# Swapping residues in an antibody against a pneumococcal protein

The target was the DapH/DapD/GlmU-related protein of Streptococcus pneumoniae.

Target sequence: MTIQHHVTLGIKNDDRIIIGENCFIGAYAFILGNVKIGANSKIGAGTIVLHDVPDGSTVVNPVELKALASEANVQ

Starting antibody Fv, numbered sequentially along each chain: VH: QVQLVQSGAEVKKPGASVKVSCKVSGYSVNYFVFHWVRQAPGKGLEWMGGFRPRADKAIYAQKFQGRVTMTEDTSTDTAYMELSSLRSEDTAVYYCATLIGGDSETPGLDPWGQGTLVTVSS VL: QSVVTQPPSVSAAPGQKVTISCSGSSSNIGSYAVSWYQQLPGTAPKLLIYDNNKRPSGIPDRFSGSKSGTSATLGITGLQTGDEADYYCGTYDSSIDDDVFGGGTKLTVL

Here is the predicted structure of the unmutated complex.
Amino acid sequence: MTIQHHVTLGIKNDDRIIIGENCFIGAYAFILGNVKIGANSKIGAGTIVLHDVPDGSTVVNPVELKALASEANVQ
Amino acid sequence: QVQLVQSGAEVKKPGASVKVSCKVSGYSVNYFVFHWVRQAPGKGLEWMGGFRPRADKAIYAQKFQGRVTMTEDTSTDTAYMELSSLRSEDTAVYYCATLIGGDSETPGLDPWGQGTLVTVSS
Amino acid sequence: QSVVTQPPSVSAAPGQKVTISCSGSSSNIGSYAVSWYQQLPGTAPKLLIYDNNKRPSGIPDRFSGSKSGTSATLGITGLQTGDEADYYCGTYDSSIDDDVFGGGTKLTVL
Repeated sequence: MTIQHHVTLGIKNDDRIIIGENCFIGAYAFILGNVKIGANSKIGAGTIVLHDVPDGSTVVNPVELKALASEANVQ
Repeated sequence: QVQLVQSGAEVKKPGASVKVSCKVSGYSVNYFVFHWVRQAPGKGLEWMGGFRPRADKAIYAQKFQGRVTMTEDTSTDTAYMELSSLRSEDTAVYYCATLIGGDSETPGLDPWGQGTLVTVSS
Repeated sequence: QSVVTQPPSVSAAPGQKVTISCSGSSSNIGSYAVSWYQQLPGTAPKLLIYDNNKRPSGIPDRFSGSKSGTSATLGITGLQTGDEADYYCGTYDSSIDDDVFGGGTKLTVL
């Protein structure tokens, strides 16, 4: 697991962030809330993660996430 | 498309402060990390800091620690950089820029604002 | 002084190739990805290369980036007069916890 500089894990009270094996978290990413990031996933720089990420996913900034959601992942 | 529009040129005296604005068009300011970069006349680019409005979190370059403040106003989708205790060597063009790159690992800065000239003259 | 260094200038004829170097250390280029920026006279910088070798949409493939050890290189082939600009590398430096830029390289197309 690799976490770049200035990543923020936003945890409140009983929130829990789980990061699977072999994940890469890009610089300035912000992961907020009760979130599980699946194994072998990549979080792009500056990305806000608010929801669970399936195994083997690539997640990008909010503008990119809207485009990716419309493409429907088959993973 | 994301566009960044900055406030107009400013002339200041030594010891004053300046507050430069950077308005985001097309999206909420909360989607972005803003970097501020300055360029003295005839010189290179100098990173000043980064700010994520959603987290209300700023990272300031060592050189500017204590003199710079980065903030936002979500009602106008505008990021701000304020530099205090101005000196003649603070004369520069000040740019705002955002992170882009989709699958990037380390930030690339795109797009950039048009720049704001701040002149500090005694 | 910047913790990463670039030659102050390079030049070549139209149609030729140039490379621009960016030299650093294990605390920056050796550990973190490099980006490259073009600044045309009187304009804001524009991103050319991110993550060492990736091009954003709209950047032609005659611009390329690579990294080896603590050095990064911007390559420009098929030089055009419109490529005359200042070029900057950028990265993160863990020793000072800052993002940093190289001092810039002026490209002249003669």

Every structure and binding effect here was computed, not measured.

## 1. Light-chain Y92→L

With light-chain Y92→L, predicted binding deteriorated relative to the starting design, the first template. The tyrosine, in CDR-L3, had rested against target H5, while the leucine candidate could not be placed reliably on the target. Leucine is hydrophobic but lacks a flat ring, which may have mattered beside a histidine.

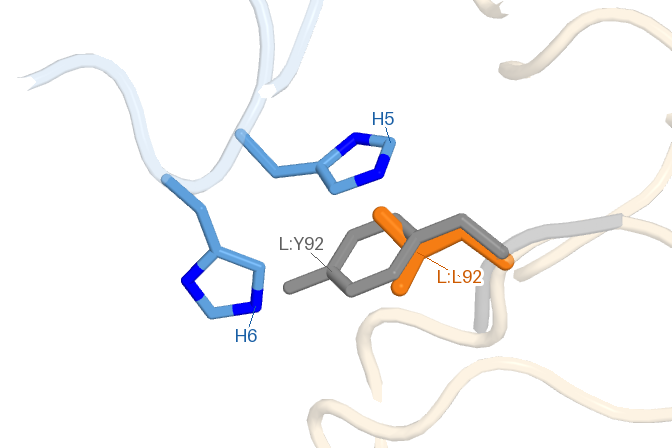
Light-chain Y92→L overlaid on the template's pose near target H5 and H6, with the old side chain gray, the new one orange and the target blue. Only one of the repeated predictions is pictured each time, with dashes for its possible hydrogen bonds; a bond that most other predictions lack is treated as absent in the text.

## 2. Heavy-chain S104→T

After heavy-chain S104→T, the modelled interface was plausibly less stable, so the template stayed. This CDR-H3 serine had made a backbone-to-backbone hydrogen bond with target A45. With threonine, no dependable binding arrangement emerged. Its extra methyl group, branching next to the main chain, may have hindered that close approach.

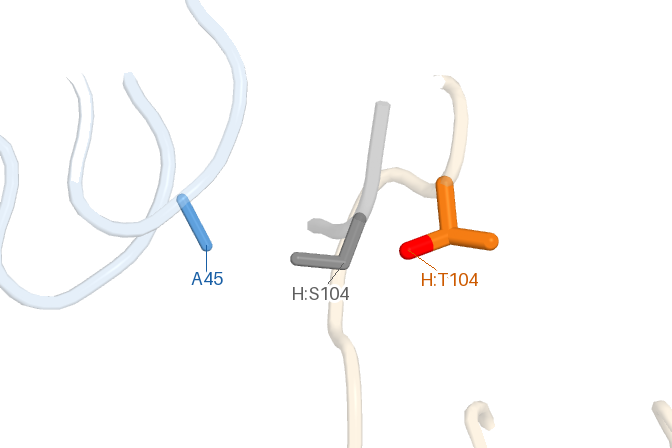
Heavy-chain S104→T beside target A45.

## 3. Heavy-chain I100→A

For heavy-chain I100→A, the prediction was essentially no change in affinity. Neither residue kept a steady target contact from this CDR-H3 position, which probably explains why trimming the side chain mattered so little. The template kept its isoleucine.

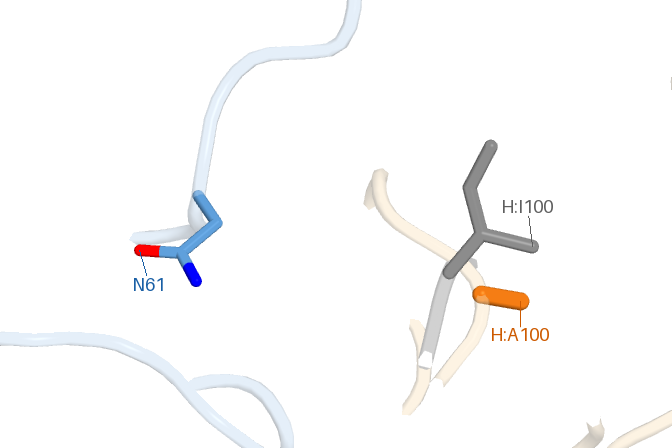
Heavy-chain I100→A with target N61.

## 4. Heavy-chain I59→N

Heavy-chain I59→N brought an increase in computed binding strength, and this candidate became the template. Both residues sat against target H6 from CDR-H2, but a polar amide may suit that histidine better than a hydrocarbon does. Elsewhere, light-chain D99 gained a hydrogen bond to target Y28 while heavy-chain K57 lost one to target T8, so the benefit may have been partly indirect.

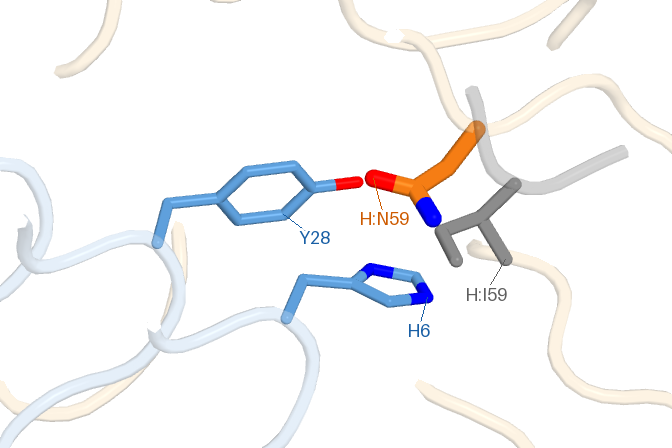
Heavy-chain I59→N with target H6 and Y28.

## 5. Light-chain Y92→L on the new template

Bearing light-chain Y92→L, the updated antibody was predicted to bind far less strongly. The tyrosine had still been lying against target H5, and leucine again left the antibody's placement uncertain. The heavy-chain improvement had apparently not made this ring dispensable, and the template kept it.

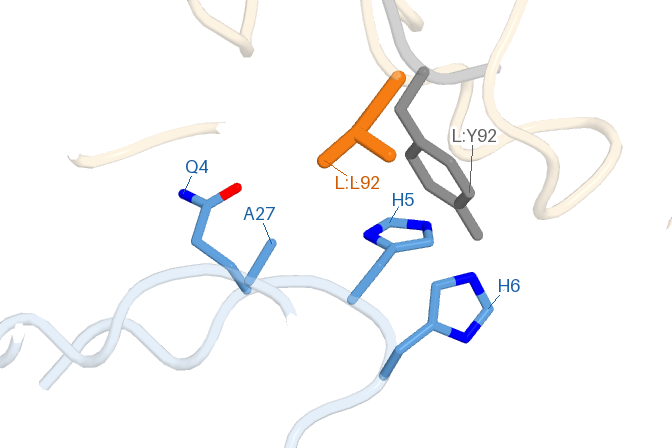
Light-chain Y92→L with target Q4, H5, H6 and A27.

## 6. Heavy-chain Y31→E/S104→G and light-chain D99→E

Predicted affinity improved after heavy-chain Y31→E/S104→G and light-chain D99→E, and all three swaps entered the template.

In CDR-H1, the tyrosine had only grazed target I48, whereas the glutamate made a backbone hydrogen bond with target N61. The glycine preserved the backbone bond to target A45, consistent with a site that accepts small residues more readily than branched threonine. In CDR-L3, glutamate, one carbon longer than aspartate, kept the hydrogen bond to target Y28 and also reached target H5. Because the swaps came together, none can take the credit alone.

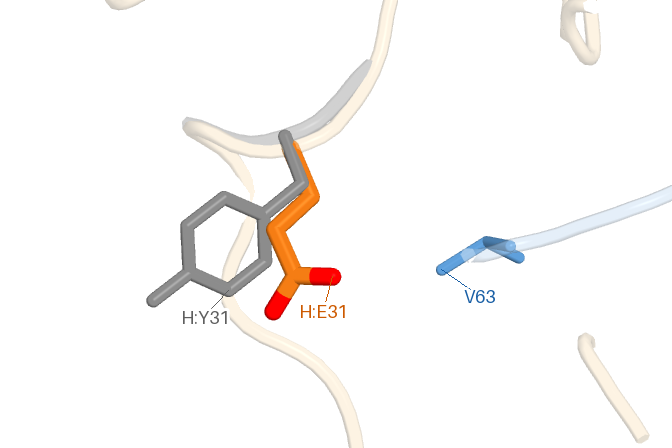
Heavy-chain Y31→E near target V63, with the previous binder overlaid on the new pose.

## 7. Heavy-chain Y27→N/R52→Y/R54→S

With heavy-chain Y27→N/R52→Y/R54→S, predicted binding deteriorated sharply, and the candidate was dropped. Heavy-chain Y27 had touched target V63 from CDR-H1. In CDR-H2, R52 had hydrogen-bonded to the backbone of target Y28 and G46 and leaned on target I48, while heavy-chain R54 lay against target F30 and L50.

No trustworthy complex was obtained. Tyrosine cannot reproduce arginine's several hydrogen-bond donors, and asparagine and serine offer less packing surface than the residues they replaced. Any of these losses could have contributed.

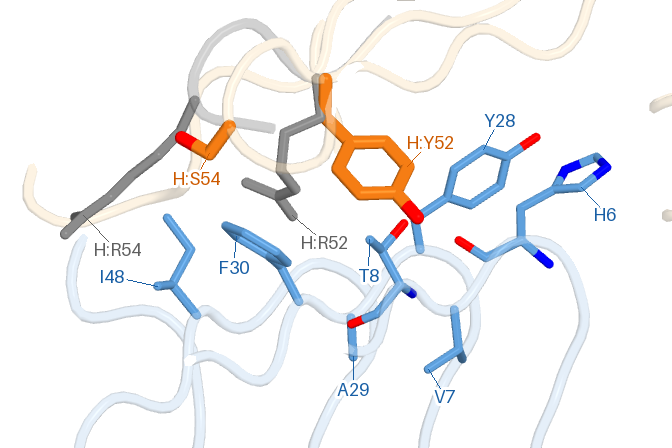
Heavy-chain R52→Y/R54→S overlaid on the template's pose, with target residues including Y28, F30 and I48.

## 8. Heavy-chain G102→V and light-chain S57→W/D97→T

The interface after heavy-chain G102→V and light-chain S57→W/D97→T was predicted to be much less stable, leaving the template unchanged. The CDR-H3 glycine had brushed target G44, A45, V60 and L68, and the CDR-L2 serine had skimmed target K66 and A67. The CDR-L3 aspartate had hydrogen-bonded to target H6.

The candidate's binding position was too uncertain to assign contacts. Added bulk at the first two sites or loss of the carboxylate at the third could have been responsible.

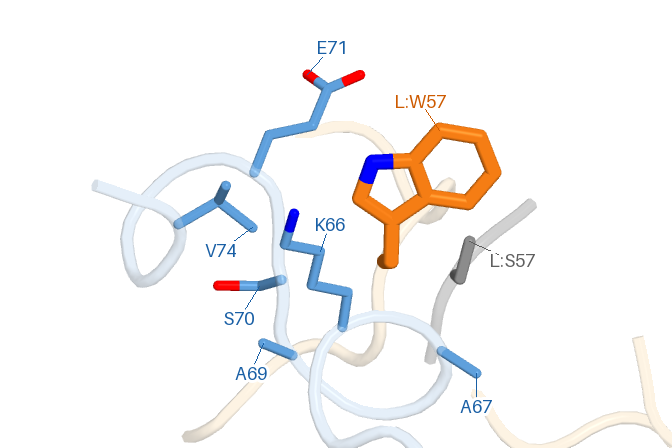
Light-chain S57→W with target residues including K66, A67 and E71.

## 9. Heavy-chain H35→Y

The predicted outcome of heavy-chain H35→Y was a large loss of affinity, so histidine stayed. Both rings met target Y28 from CDR-H1, and heavy-chain N59 even gained a hydrogen bond to target H6. These contacts do not explain the loss, although the larger tyrosine may have fitted poorly among its neighbors.

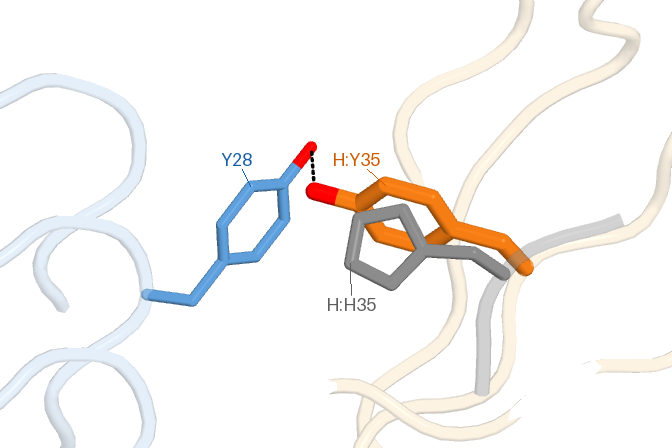
Heavy-chain H35→Y beside target Y28.

## 10. Heavy-chain A55→R and light-chain S57→L/Y92→K

Heavy-chain A55→R with light-chain S57→L/Y92→K caused a steep decrease in computed binding strength and was not kept. The CDR-H2 alanine had nestled against target F30, the serine had lightly touched target K66 and A67, and the tyrosine had met target H5.

No reliable complex emerged. Long, charged side chains may have suited neither packing site. Replacing the tyrosine had already hurt on its own, making it a suspect, but the three effects were not separated.

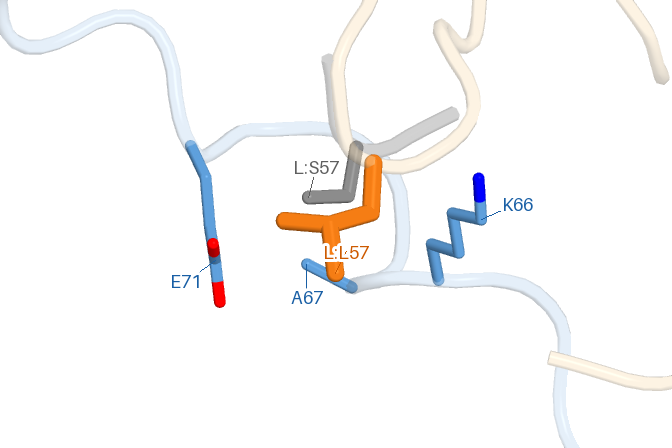
Light-chain S57→L overlaid on the template's pose near target K66, A67 and E71.

## 11. Heavy-chain P107→G

Bearing heavy-chain P107→G, the antibody was expected to bind far more strongly, and it became the template. Proline and glycine both made only glancing contact with target A45, and the gains appeared elsewhere. Heavy-chain E31 settled against target V63, heavy-chain G102 made a backbone hydrogen bond with target E64, and heavy-chain T106 met target A27.

Proline restricts the backbone, whereas glycine allows angles that other residues disfavor. That freedom may have let CDR-H3 fit the target more closely.

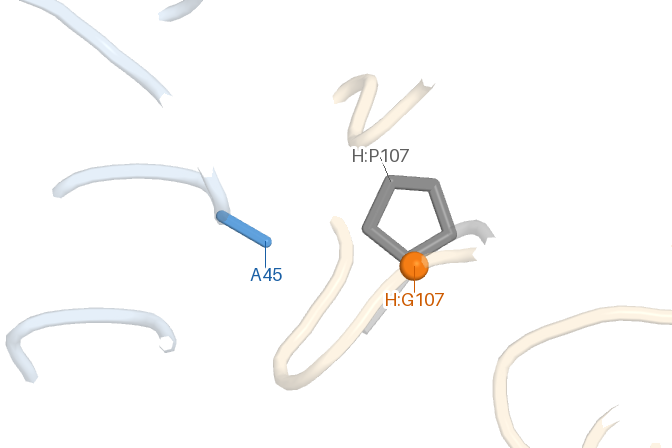
Heavy-chain P107→G near target A45, with the previous binder overlaid on the new pose.

## 12. Heavy-chain R54→I

Predicted affinity was reduced after heavy-chain R54→I, and the template kept arginine. Isoleucine retained the contact with target F30 but touched target I48 in place of L50, and light-chain E99 lost its packing against target Y28. Although this target patch is hydrophobic, arginine's long stem may have spanned it better than a short, branched side chain.

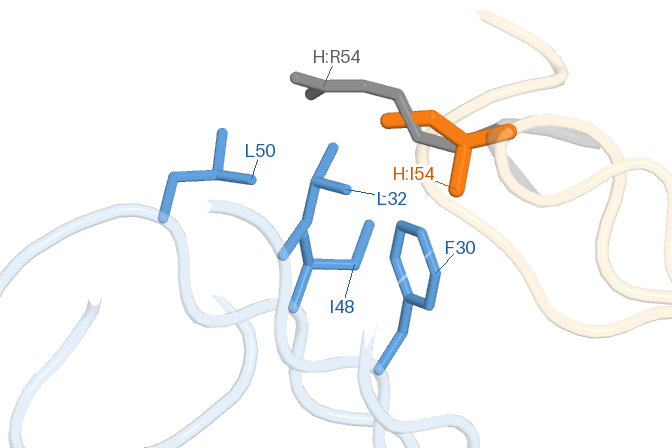
Heavy-chain R54→I with target F30, L32, I48 and L50.

## 13. Heavy-chain G107→N

With heavy-chain G107→N, modelled binding deteriorated, so glycine remained. Asparagine made no lasting target contact. Heavy-chain I100 and G101 lost their contacts with target E64, and heavy-chain E105 lost its backbone bond to target A27. New packing of heavy-chain L99 on target A45 and light-chain Y32 on target H5 apparently did not compensate.

Since both proline and asparagine trailed glycine, its small size or backbone freedom probably mattered beyond simply removing proline.

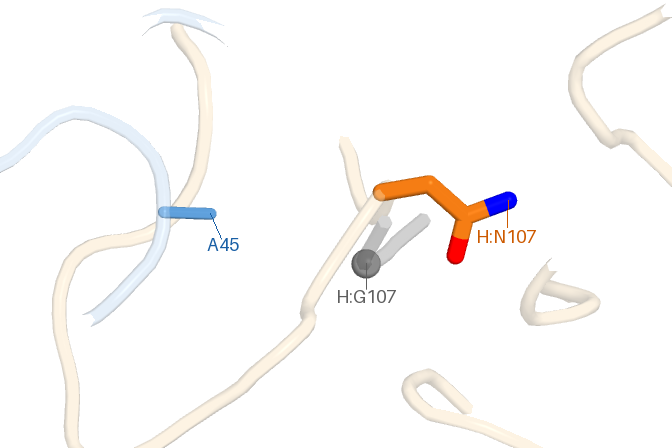
Heavy-chain G107→N with target A45.

## 14. Heavy-chain G101→H

After heavy-chain G101→H, the computed interface was plausibly less stable, and the swap was dropped. This CDR-H3 glycine had made a backbone hydrogen bond with target E64, whereas histidine leaned on target N61.

Heavy-chain L99 gained contact with target A45, but heavy-chain E31 lost its bond to target N61, and heavy-chain I100 and G102 lost their contacts with target E64. The added ring may have displaced the loop from the target's helix.

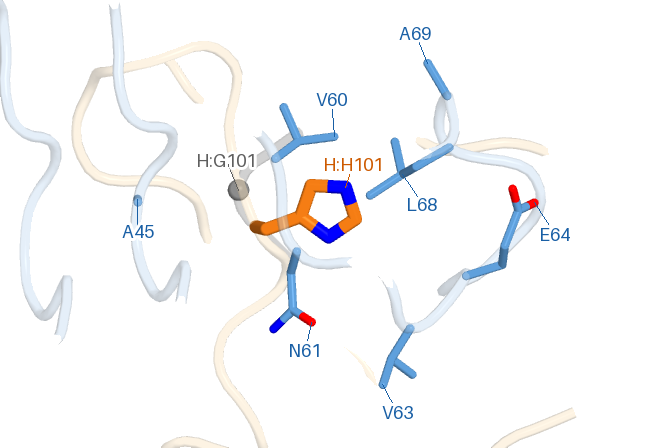
Heavy-chain G101→H with target residues including A45, N61 and E64.

## 15. Light-chain Y92→P

For light-chain Y92→P, the prediction was a large loss of affinity, and the template stood. Proline still touched target H5, but heavy-chain T106 lost its contacts with target H5 and A27. Light-chain Y32 gained contact with target Q4, and light-chain K54 no longer sat close to the similarly charged target K42, yet neither change was enough. Like leucine, proline lacks tyrosine's aromatic ring and hydroxyl, which may have supported the surrounding interface.

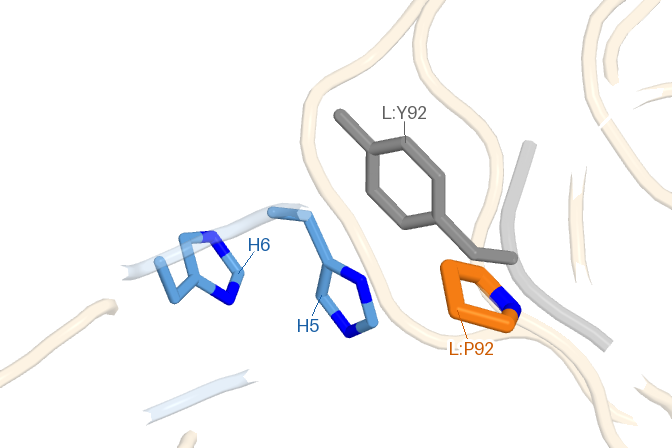
Light-chain Y92→P beside target H5 and H6.

## The final design and what the target wants

The best design was candidate 11, predicted to bind far better than the start. It carried heavy-chain Y31→E/I59→N/S104→G/P107→G and light-chain D99→E.

Final sequence: VH: QVQLVQSGAEVKKPGASVKVSCKVSGYSVNEFVFHWVRQAPGKGLEWMGGFRPRADKANYAQKFQGRVTMTEDTSTDTAYMELSSLRSEDTAVYYCATLIGGDGETGGLDPWGQGTLVTVSS VL: QSVVTQPPSVSAAPGQKVTISCSGSSSNIGSYAVSWYQQLPGTAPKLLIYDNNKRPSGIPDRFSGSKSGTSATLGITGLQTGDEADYYCGTYDSSIDDEVFGGGTKLTVL

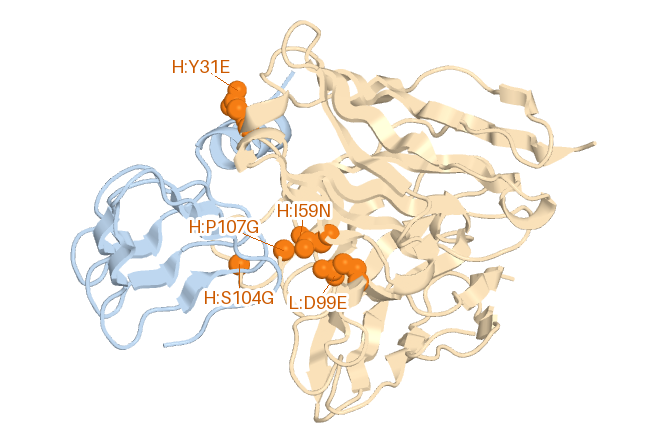
The final complex, with the target pale blue, the binder pale orange and side chains that differ from the start as orange spheres.

The predictions favored a CDR-H3 able to make backbone hydrogen bonds with target A27, K42, A45 and E64. Single swaps supported glycine at heavy-chain 101 and 107 and argued against threonine at 104. The glycines at heavy-chain 102 and 104 were tested only in combinations.

Around that loop, they favored tyrosine at light-chain 92 against target H5, histidine at heavy-chain 35 against target Y28, asparagine at heavy-chain 59 beside target H6, and long arginine at heavy-chain 54 across target F30 and L50. Combined swaps gave weaker support for hydrogen bonding by heavy-chain R52 and light-chain D97 and E99, and for packing by heavy-chain Y27 and A55.

By these predictions, the things to avoid were bulk or rigidity at the CDR-H3 glycines, a larger ring at heavy-chain 35, a shorter, branched residue at heavy-chain 54, and loss of the aromatic side chain at light-chain 92.